# Substitutions in a minibinder against an Azospirillaceae nucleotidyltransferase family protein

The target was a nucleotidyltransferase family protein from Azospirillaceae.

Target sequence: MIDSRTLPLIQAIMATLRAHYGDALVAVYLFDSRARGDHREDSDVDLAVALRDPKQPLVYADMELVDLTYDLQVEAGLYVQPWALPLTAMEGQDDSRAKLAATVKAEGRLVGLPRTS

Starting binder sequence: MSEKEKKILEFFSRMKERYEKKASEEESEEDEEELERYKRFAVEQLVDLMSRLEELLPEGKEEIRKAMAEIEGEEDAPTLFDLAMDLVELLKQ

This is the structural model for those sequences.
Amino acid sequence: MIDSRTLPLIQAIMATLRAHYGDALVAVYLFDSRARGDHREDSDVDLAVALRDPKQPLVYADMELVDLTYDLQVEAGLYVQPWALPLTAMEGQDDSRAKLAATVKAEGRLVGLPRTS
Amino acid sequence: MSEKEKKILEFFSRMKERYEKKASEEESEEDEEELERYKRFAVEQLVDLMSRLEELLPEGKEEIRKAMAEIEGEEDAPTLFDLAMDLVELLKQ
Repeated sequence: MIDSRTLPLIQAIMATLRAHYGDALVAVYLFDSRARGDHREDSDVDLAVALRDPKQPLVYADMELVDLTYDLQVEAGLYVQPWALPLTAMEGQDDSRAKLAATVKAEGRLVGLPRTS
Repeated sequence: MSEKEKKILEFFSRMKERYEKKASEEESEEDEEELERYKRFAVEQLVDLMSRLEELLPEGKEEIRKAMAEIEGEEDAPTLFDLAMDLVELLKQ
């Protein structure tokens, strides 16, 4: 369950990501990197941002995600660690960030996607 | 300047500009708390992103690790951003 401090931040982040990425944004998942040993520091929010064609190398996609979310996290007082996750990795076609993809499949909580019809 | 160096430099420059803007606008205790969060989150983001960059820049790995240790221990925000910019200069080599 997403708590009351985190939900408004997630909603603001989703609005920003949808505006920036449009159709390239596939989904956003919340996960707990601490339980998997993937984190380097305590973060309050861990996001996997699934993108169709993220910048390469993936660290540049991560830098872009930080740029888009940084002011929101400071204002909210919640540290956000975003990770770009290629759609191809989620589909098993790419082993880039395969550990993250596995974590997202096992325990990620979907917190946003554009609805398509 | 390489595309890698441009993206990294631009990122650090934007982080510095955000901090400087917040610092020049500090007028309340609430603003001070936000500025401290800005610095603390910047330290964590810089260390995290730099560790992800080690894979791309194997020739500078030792210098990157030293810079990360200095960044992690730095208490002065202007010095923090100068250390990050110096690392970008290392990457130009």

All structures and binding outcomes described here were predicted by computation, and none was measured in an assay.

## Design 1: R18N

R18, in the binder's first helix, formed salt bridges with the target's D67 and D71 and lay against Y70. Replacing it with asparagine gave a poorer predicted binder, with no reliable binding geometry. A short, neutral amide probably could not replace a long cation reaching two carboxylates.

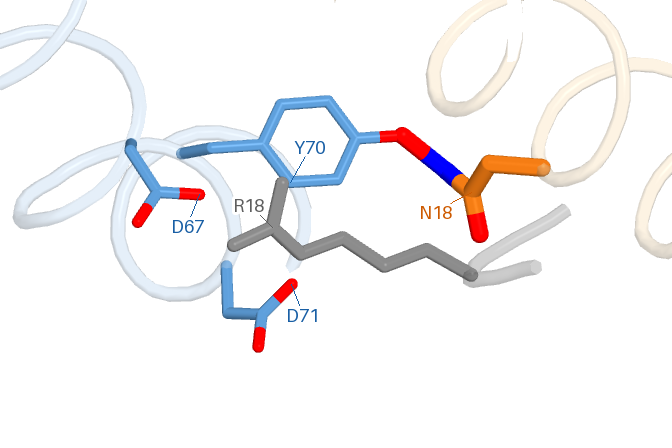
R18N beside target D67, Y70 and D71, with the old side chain gray, the new one orange and target residues blue. Only one of the repeated predictions is pictured each time, with dashes for its possible hydrogen bonds; the text follows the consensus of the predictions, so the two can differ.

## Design 2: E44D

E44, in the second helix of the starting binder, rested on the target's Y79. When it was shortened to aspartate, predicted affinity decreased. The complex could not be modelled with confidence, but aspartate kept the negative charge while presumably offering the ring less aliphatic surface.

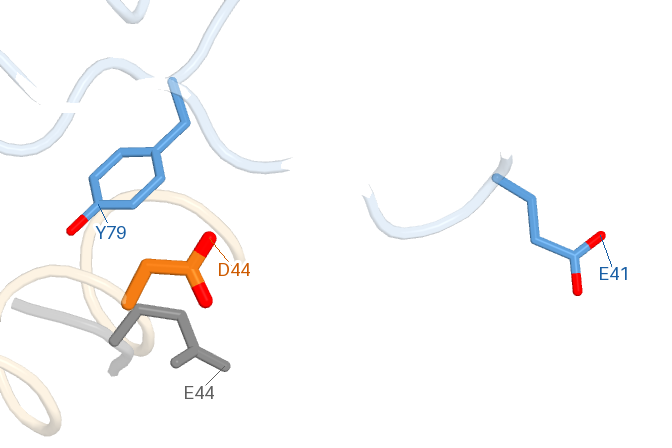
E44D with target E41 and Y79.

## Design 3: L53E

L53E put a carboxylate in place of a second-helix leucine that touched the target's V59. Predicted affinity fell below that of the starting design, and the binder's placement was uncertain. Stripping water from a charge beside a nonpolar valine was the likely cost.

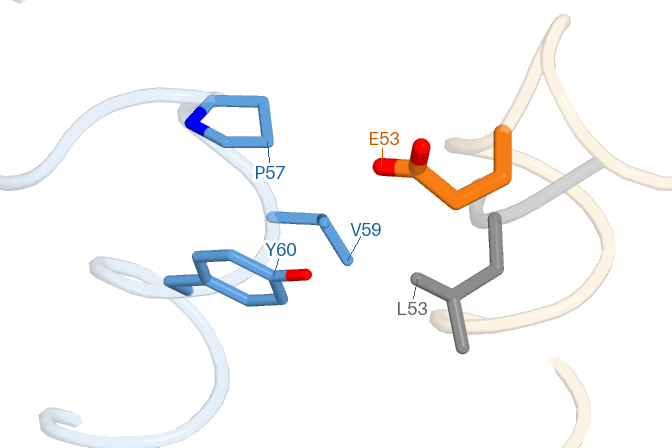
L53E, laid onto the earlier design's pose, with target P57, V59 and Y60.

## Design 4: R18Q, Y38M, F41R and L56Y

Four binder residues changed together. On the target, R18 had engaged D67, Y70 and D71, Y38 had touched Y70 and V74, F41 had covered Y70, Q73 and G77 through Y79, and L56 had met P57. The design was a poorer predicted binder than the start and yielded no dependable structure. Losing two aromatic rings and the salt bridges may have mattered, although no single substitution could be blamed.

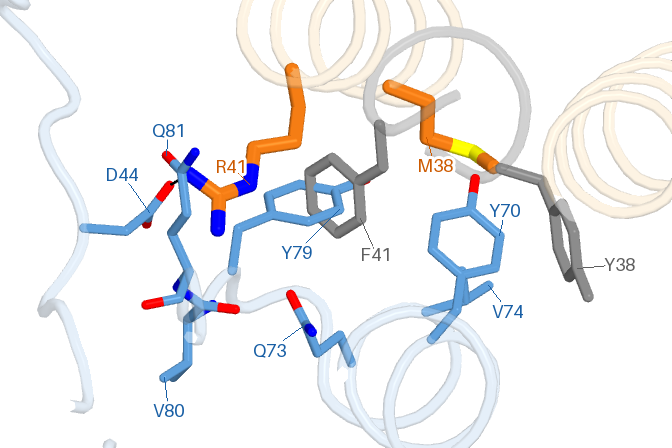
F41R and Y38M with target D44, Y70, Q73, V74, Y79, V80 and Q81.

## Design 5: I8V and R18L

Both substitutions lay in the first helix, where I8 contacted the target's Y60 and M63 and R18 bridged its D67 and D71. Predicted affinity decreased sharply, so the starting sequence remained the best design so far. No trustworthy pose emerged. Leucine could not form salt bridges, and the smaller valine may have added a packing defect.

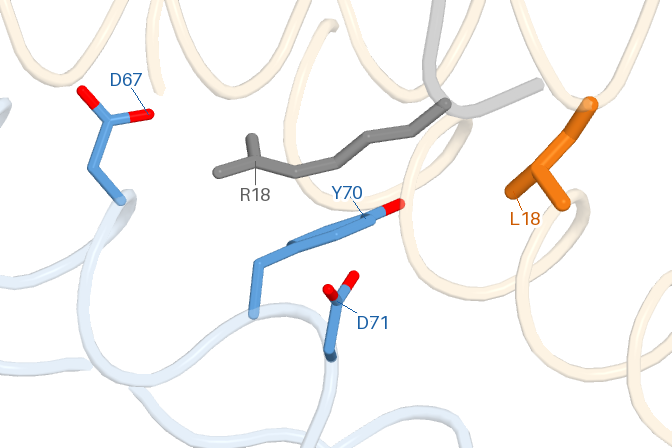
R18L, laid onto the earlier design's pose, with target D67, Y70 and D71.

## Design 6: E44K

E44K reversed the charge of the binder residue lying on the target's Y79. Predicted affinity increased, and this became the best design so far. K44 stayed against Y79, made a backbone hydrogen bond with it and formed a salt bridge with the target's D44. The binder's Q45 also gained hydrogen bonds to target Q73 and Y79. An acidic neighbor probably favored a cation here, consistent with aspartate having brought no benefit.

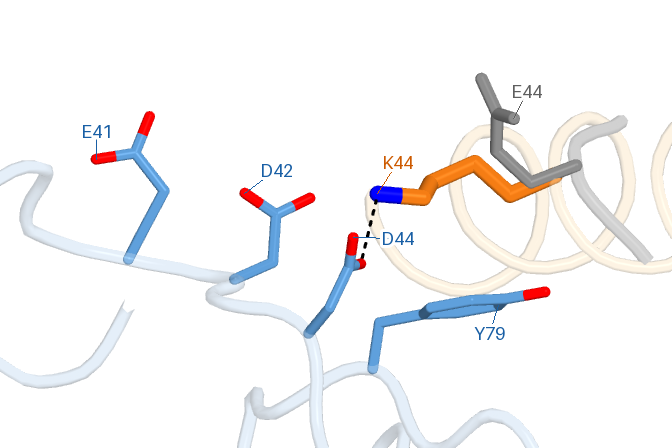
E44K with target E41, D42, D44 and Y79.

## Design 7: E55D

E55D shortened a second-helix glutamate that had no persistent contact with the target. The result was a better predicted binder, and the substitution was kept. D55 made no lasting contact either. Elsewhere, binder K7 reached target M63, while binder R40 lost a salt bridge to target D42 and binder Q45 left target Y70. These shifts did not clearly explain the gain.

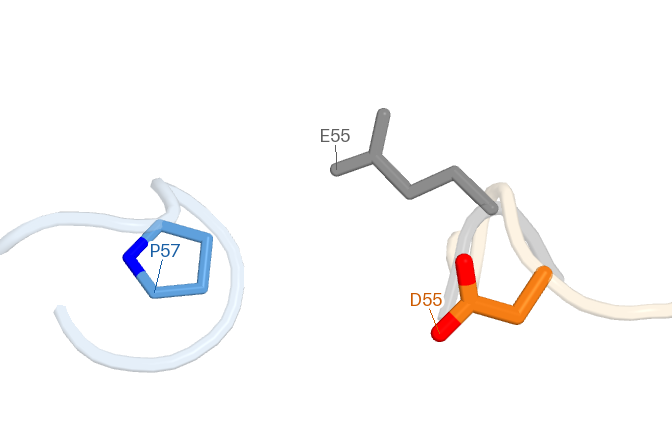
E55D with target P57.

## Design 8: R52F

R52, in the second helix, lay against the target's D62 and W83, formed a salt bridge with D62, and hydrogen-bonded to Q81 and the backbone of P82. It also sat near the like-charged target R97. With phenylalanine in its place, predicted affinity decreased. F52 contacted W83 and R97, but relief from charge repulsion apparently did not repay the lost polar bonds.

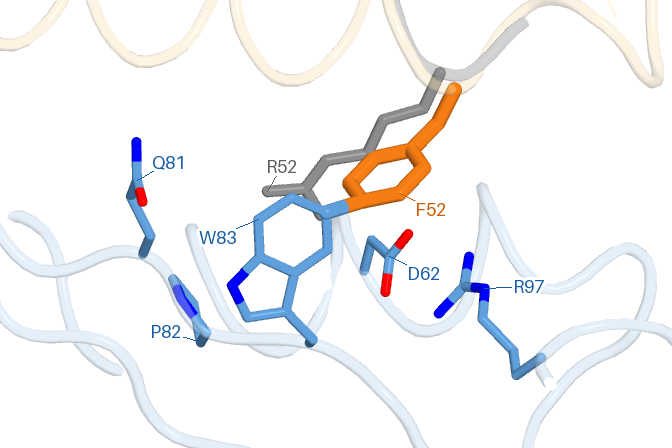
R52F with target D62, Q81, P82, W83 and R97.

## Design 9: E3R, F11I, R18I and F41M

Before these substitutions, the binder's E3 grazed target Y60, F11 touched target M63 and V66, R18 held target D67 and Y70, and F41 spanned the target's surface from Y70 to Y79. The combination was a much poorer predicted binder than the best design so far and could not be placed reliably. The loss of two rings and a salt bridge was a plausible cause, but the effects were inseparable.

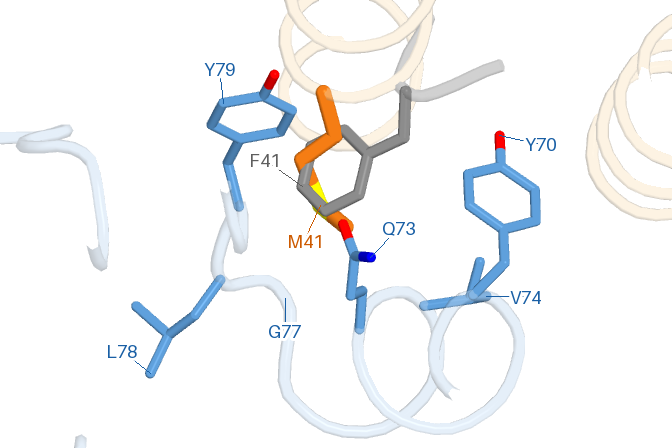
F41M with target Y70, Q73, V74, G77, L78 and Y79.

## Design 10: L49I

L49, in the second helix, sat against the target's V59, D62 and M63. Exchanging it for isoleucine increased predicted affinity, and the change was carried forward. I49 touched the same residues, so the contacts alone gave no explanation. Branching nearer the backbone may have fitted this largely nonpolar patch more closely.

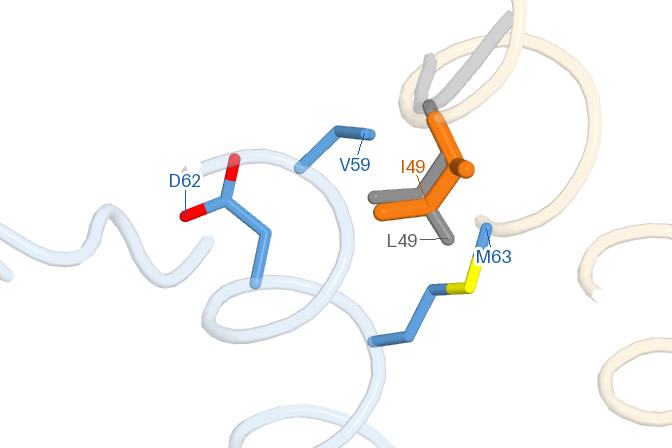
L49I with target V59, D62 and M63.

## Design 11: R37D

R37D reversed the charge of a second-helix residue that touched the target's G77 and hydrogen-bonded to the backbone of V74. This made a poorer predicted binder. D37 only brushed V74. Aspartate could not donate the hydrogen bond, and its charge may have been unwelcome near the target's E75.

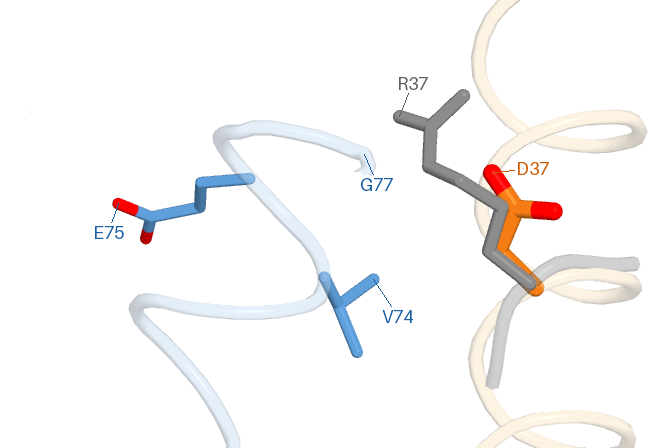
R37D with target V74, E75 and G77.

## Design 12: R14K and R52L

Two binder arginines were replaced: R14, paired with target D67, and R52, which engaged target D62, P82 and W83. Predicted affinity dropped steeply, and the modelled arrangement was unreliable. Lysine preserved a charge whereas leucine removed one, making position 52 the likelier cause, though this design did not isolate it.

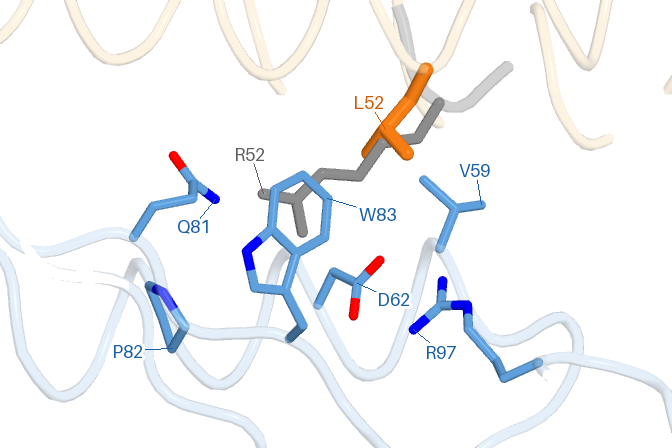
R52L with target V59, D62, Q81, P82, W83 and R97.

## Design 13: R52M

R52M alone exchanged the binder arginine bonded to target D62 and P82 for a flexible, neutral chain. The design was a far poorer predicted binder. M52 lay against the target's V59, D62 and W83 but made neither the salt bridge nor the backbone hydrogen bond. The binder's R37 and Y38 also lost hydrogen bonds. As with phenylalanine, packing seemed unable to replace arginine's polar bonds.

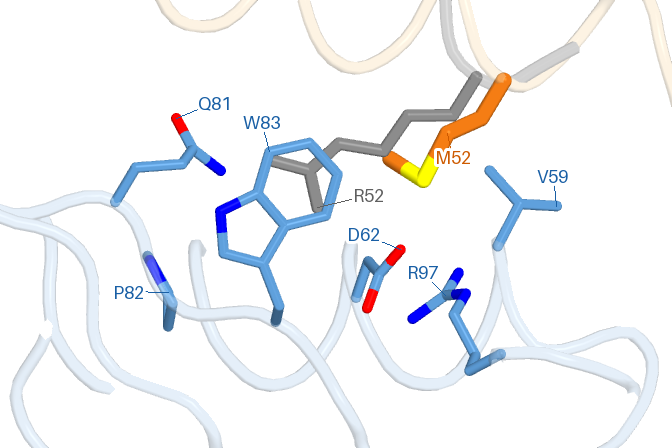
R52M with target V59, D62, Q81, P82, W83 and R97.

## Design 14: M15L and E30R

M15, in the first helix, touched the target's Y70, while E30 lay in a binder loop without a regular target partner. With leucine and arginine at these positions, predicted affinity rose, and both were retained. L15 reached target V66 as well as Y70, and R30 found no stable contact. Broader nonpolar packing or a less negative overall charge could have contributed.

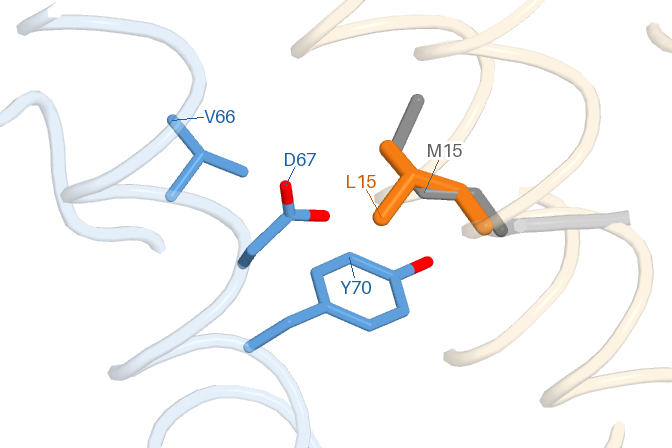
M15L with target V66, D67 and Y70.

## Design 15: D48S

D48S trimmed a second-helix aspartate that contacted the target's Y79 and Q81 and hydrogen-bonded to Y79. Predicted affinity was essentially unchanged, and the substitution was not adopted. S48 only skimmed both residues, suggesting that the aspartate's interactions had been worth little more than their cost in desolvation.

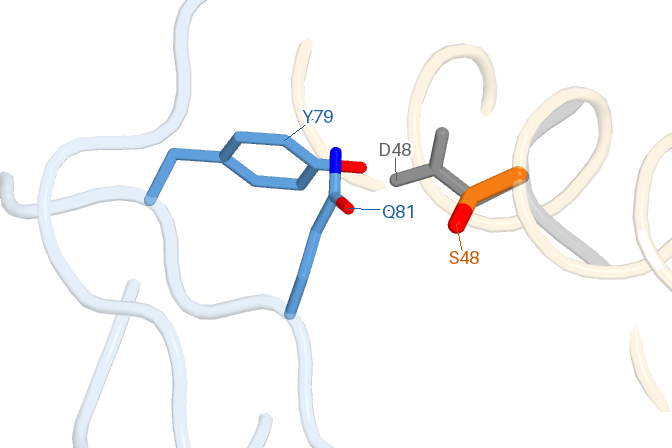
D48S with target Y79 and Q81.

## Design 16: K7A and I49V

This design reduced two binder side chains: K7, which touched target Y60 and M63, and I49, which touched target V59, D62 and M63. Predicted affinity stayed about level, and the best design so far stood. A7 kept only Y60 and V49 only M63. A hydrogen bond gained between binder R52 and target Q81 may have offset the reduced packing.

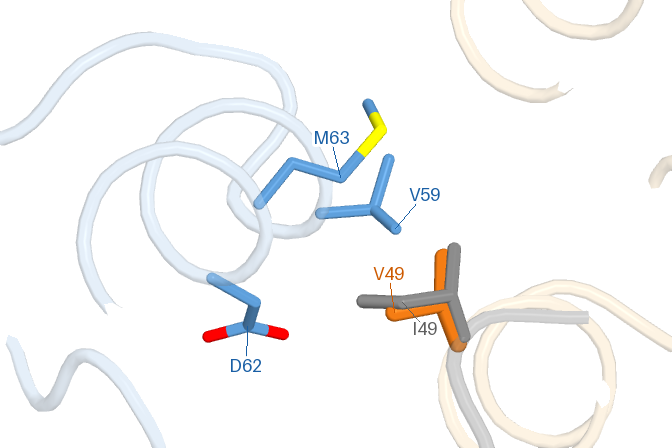
I49V with target V59, D62 and M63.

## Design 17: L15V, F41M, R52L and L56K

The binder's L15 had contacted target V66 and Y70, F41 the patch from Y70 to Y79, and R52 the target's D62, P82 and W83, while L56 had grazed target V59. Replacing all four gave a much poorer predicted binder. It adopted a different pose, with V15 on Y79, M41 on V66, Y70 and Y79, and neither L52 nor K56 steadily engaged. Removing several anchors at once probably undid the original alignment.

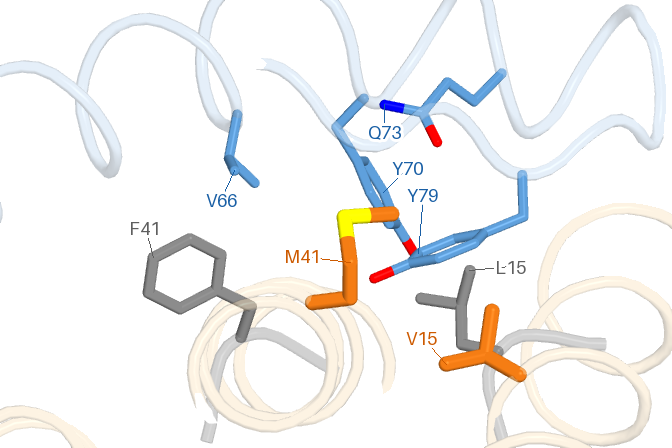
F41M and L15V, with the old binder laid onto the new pose, beside target V66, Y70, Q73 and Y79.

## Design 18: R14A, R37L, D48S and L56Y

In the best design so far, R14 paired with target D67, R37 engaged target V74 and G77, D48 contacted target Y79 and Q81, and L56 lightly touched target V59. Together, the four substitutions increased predicted affinity, and all were kept.

Y56 settled against the target's P57 and V59, whereas A14, L37 and S48 made only glancing contacts. The tyrosine's larger surface may have outweighed the lost polar bonds, but it was never tested alone. D48S had been neutral by itself, and the salt bridge from R14 appeared dispensable in this setting.

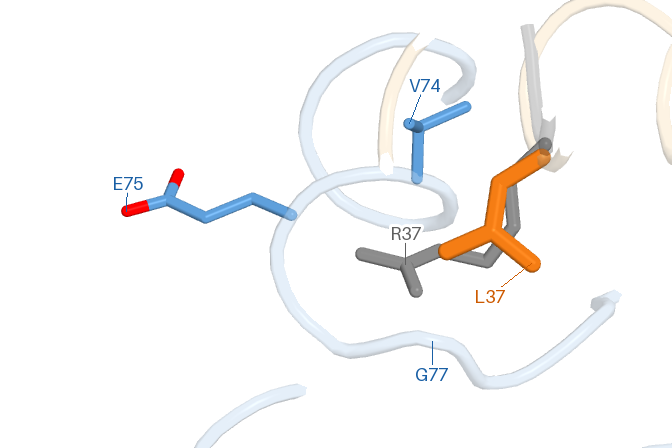
R37L with target V74, E75 and G77.

## Design 19: K4A

K4A removed most of a first-helix lysine that made marginal contact with the target's Y60. Predicted affinity decreased, and lysine was retained. A4 still grazed Y60, so the local contact did not explain the result. The effect may have been indirect: among several shifts, binder Y56 lost target P57 and binder Q45 lost target Y70.

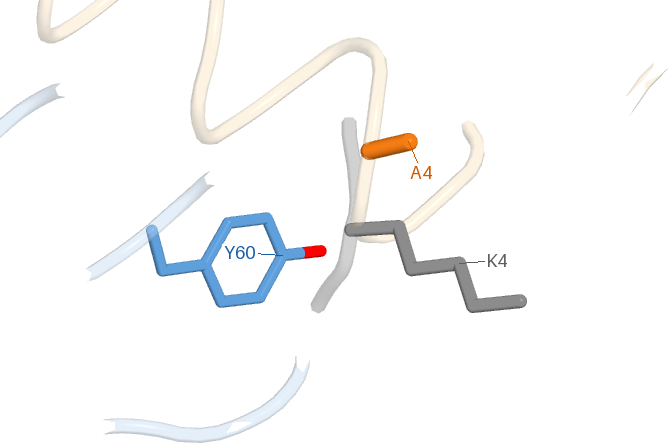
K4A with target Y60.

## The final design and what the target favors

Design 18 was the best overall, a far better predicted binder than the start, with a confidently modelled interface. It carried R14A, M15L, E30R, R37L, E44K, D48S, L49I, E55D and L56Y.

Final binder sequence: MSEKEKKILEFFSALKERYEKKASEEESERDEEELELYKRFAVKQLVSIMSRLEDYLPEGKEEIRKAMAEIEGEEDAPTLFDLAMDLVELLKQ

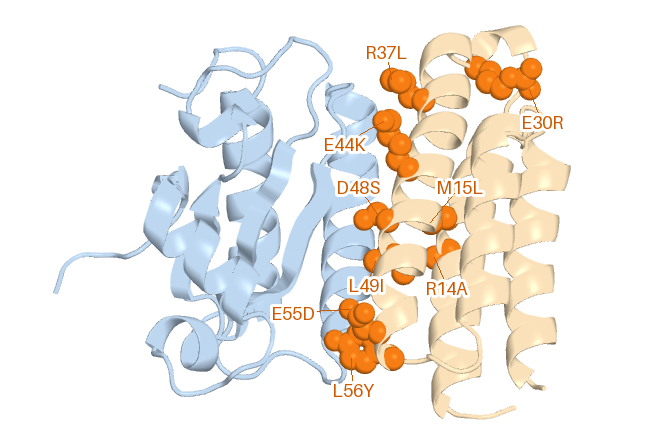
The whole final complex, with the target pale blue, the binder pale orange and side chains that differ from the start as orange spheres.

The predictions favored long, positive side chains facing the target's acids: binder R18 at D67 and D71, and binder R52 at D62 and the P82 backbone. Lysine was also preferred at binder position 44, against target Y79, although its salt bridge was not among the final contacts.

Between these charges, the models favored nonpolar and aromatic packing. The binder's L15, Y38 and F41 surrounded target Y70, with F41 extending to Y79, and binder F11 covered target M63 and V66. The binder's I49, L53 and Y56 gathered around target V59, while its Q45 supplied hydrogen bonds to target Q73 and the V80 backbone. Support for the aromatic residues came only from contacts and combined substitutions.

The predictions disfavored neutral replacements for R18 or R52, acidic side chains at binder positions 37, 44 and 53, and alanine at position 4. Polar bonds from binder positions 14, 37 and 48 could be given up in combination with L56Y, so a modelled salt bridge or hydrogen bond did not by itself mark a residue as essential.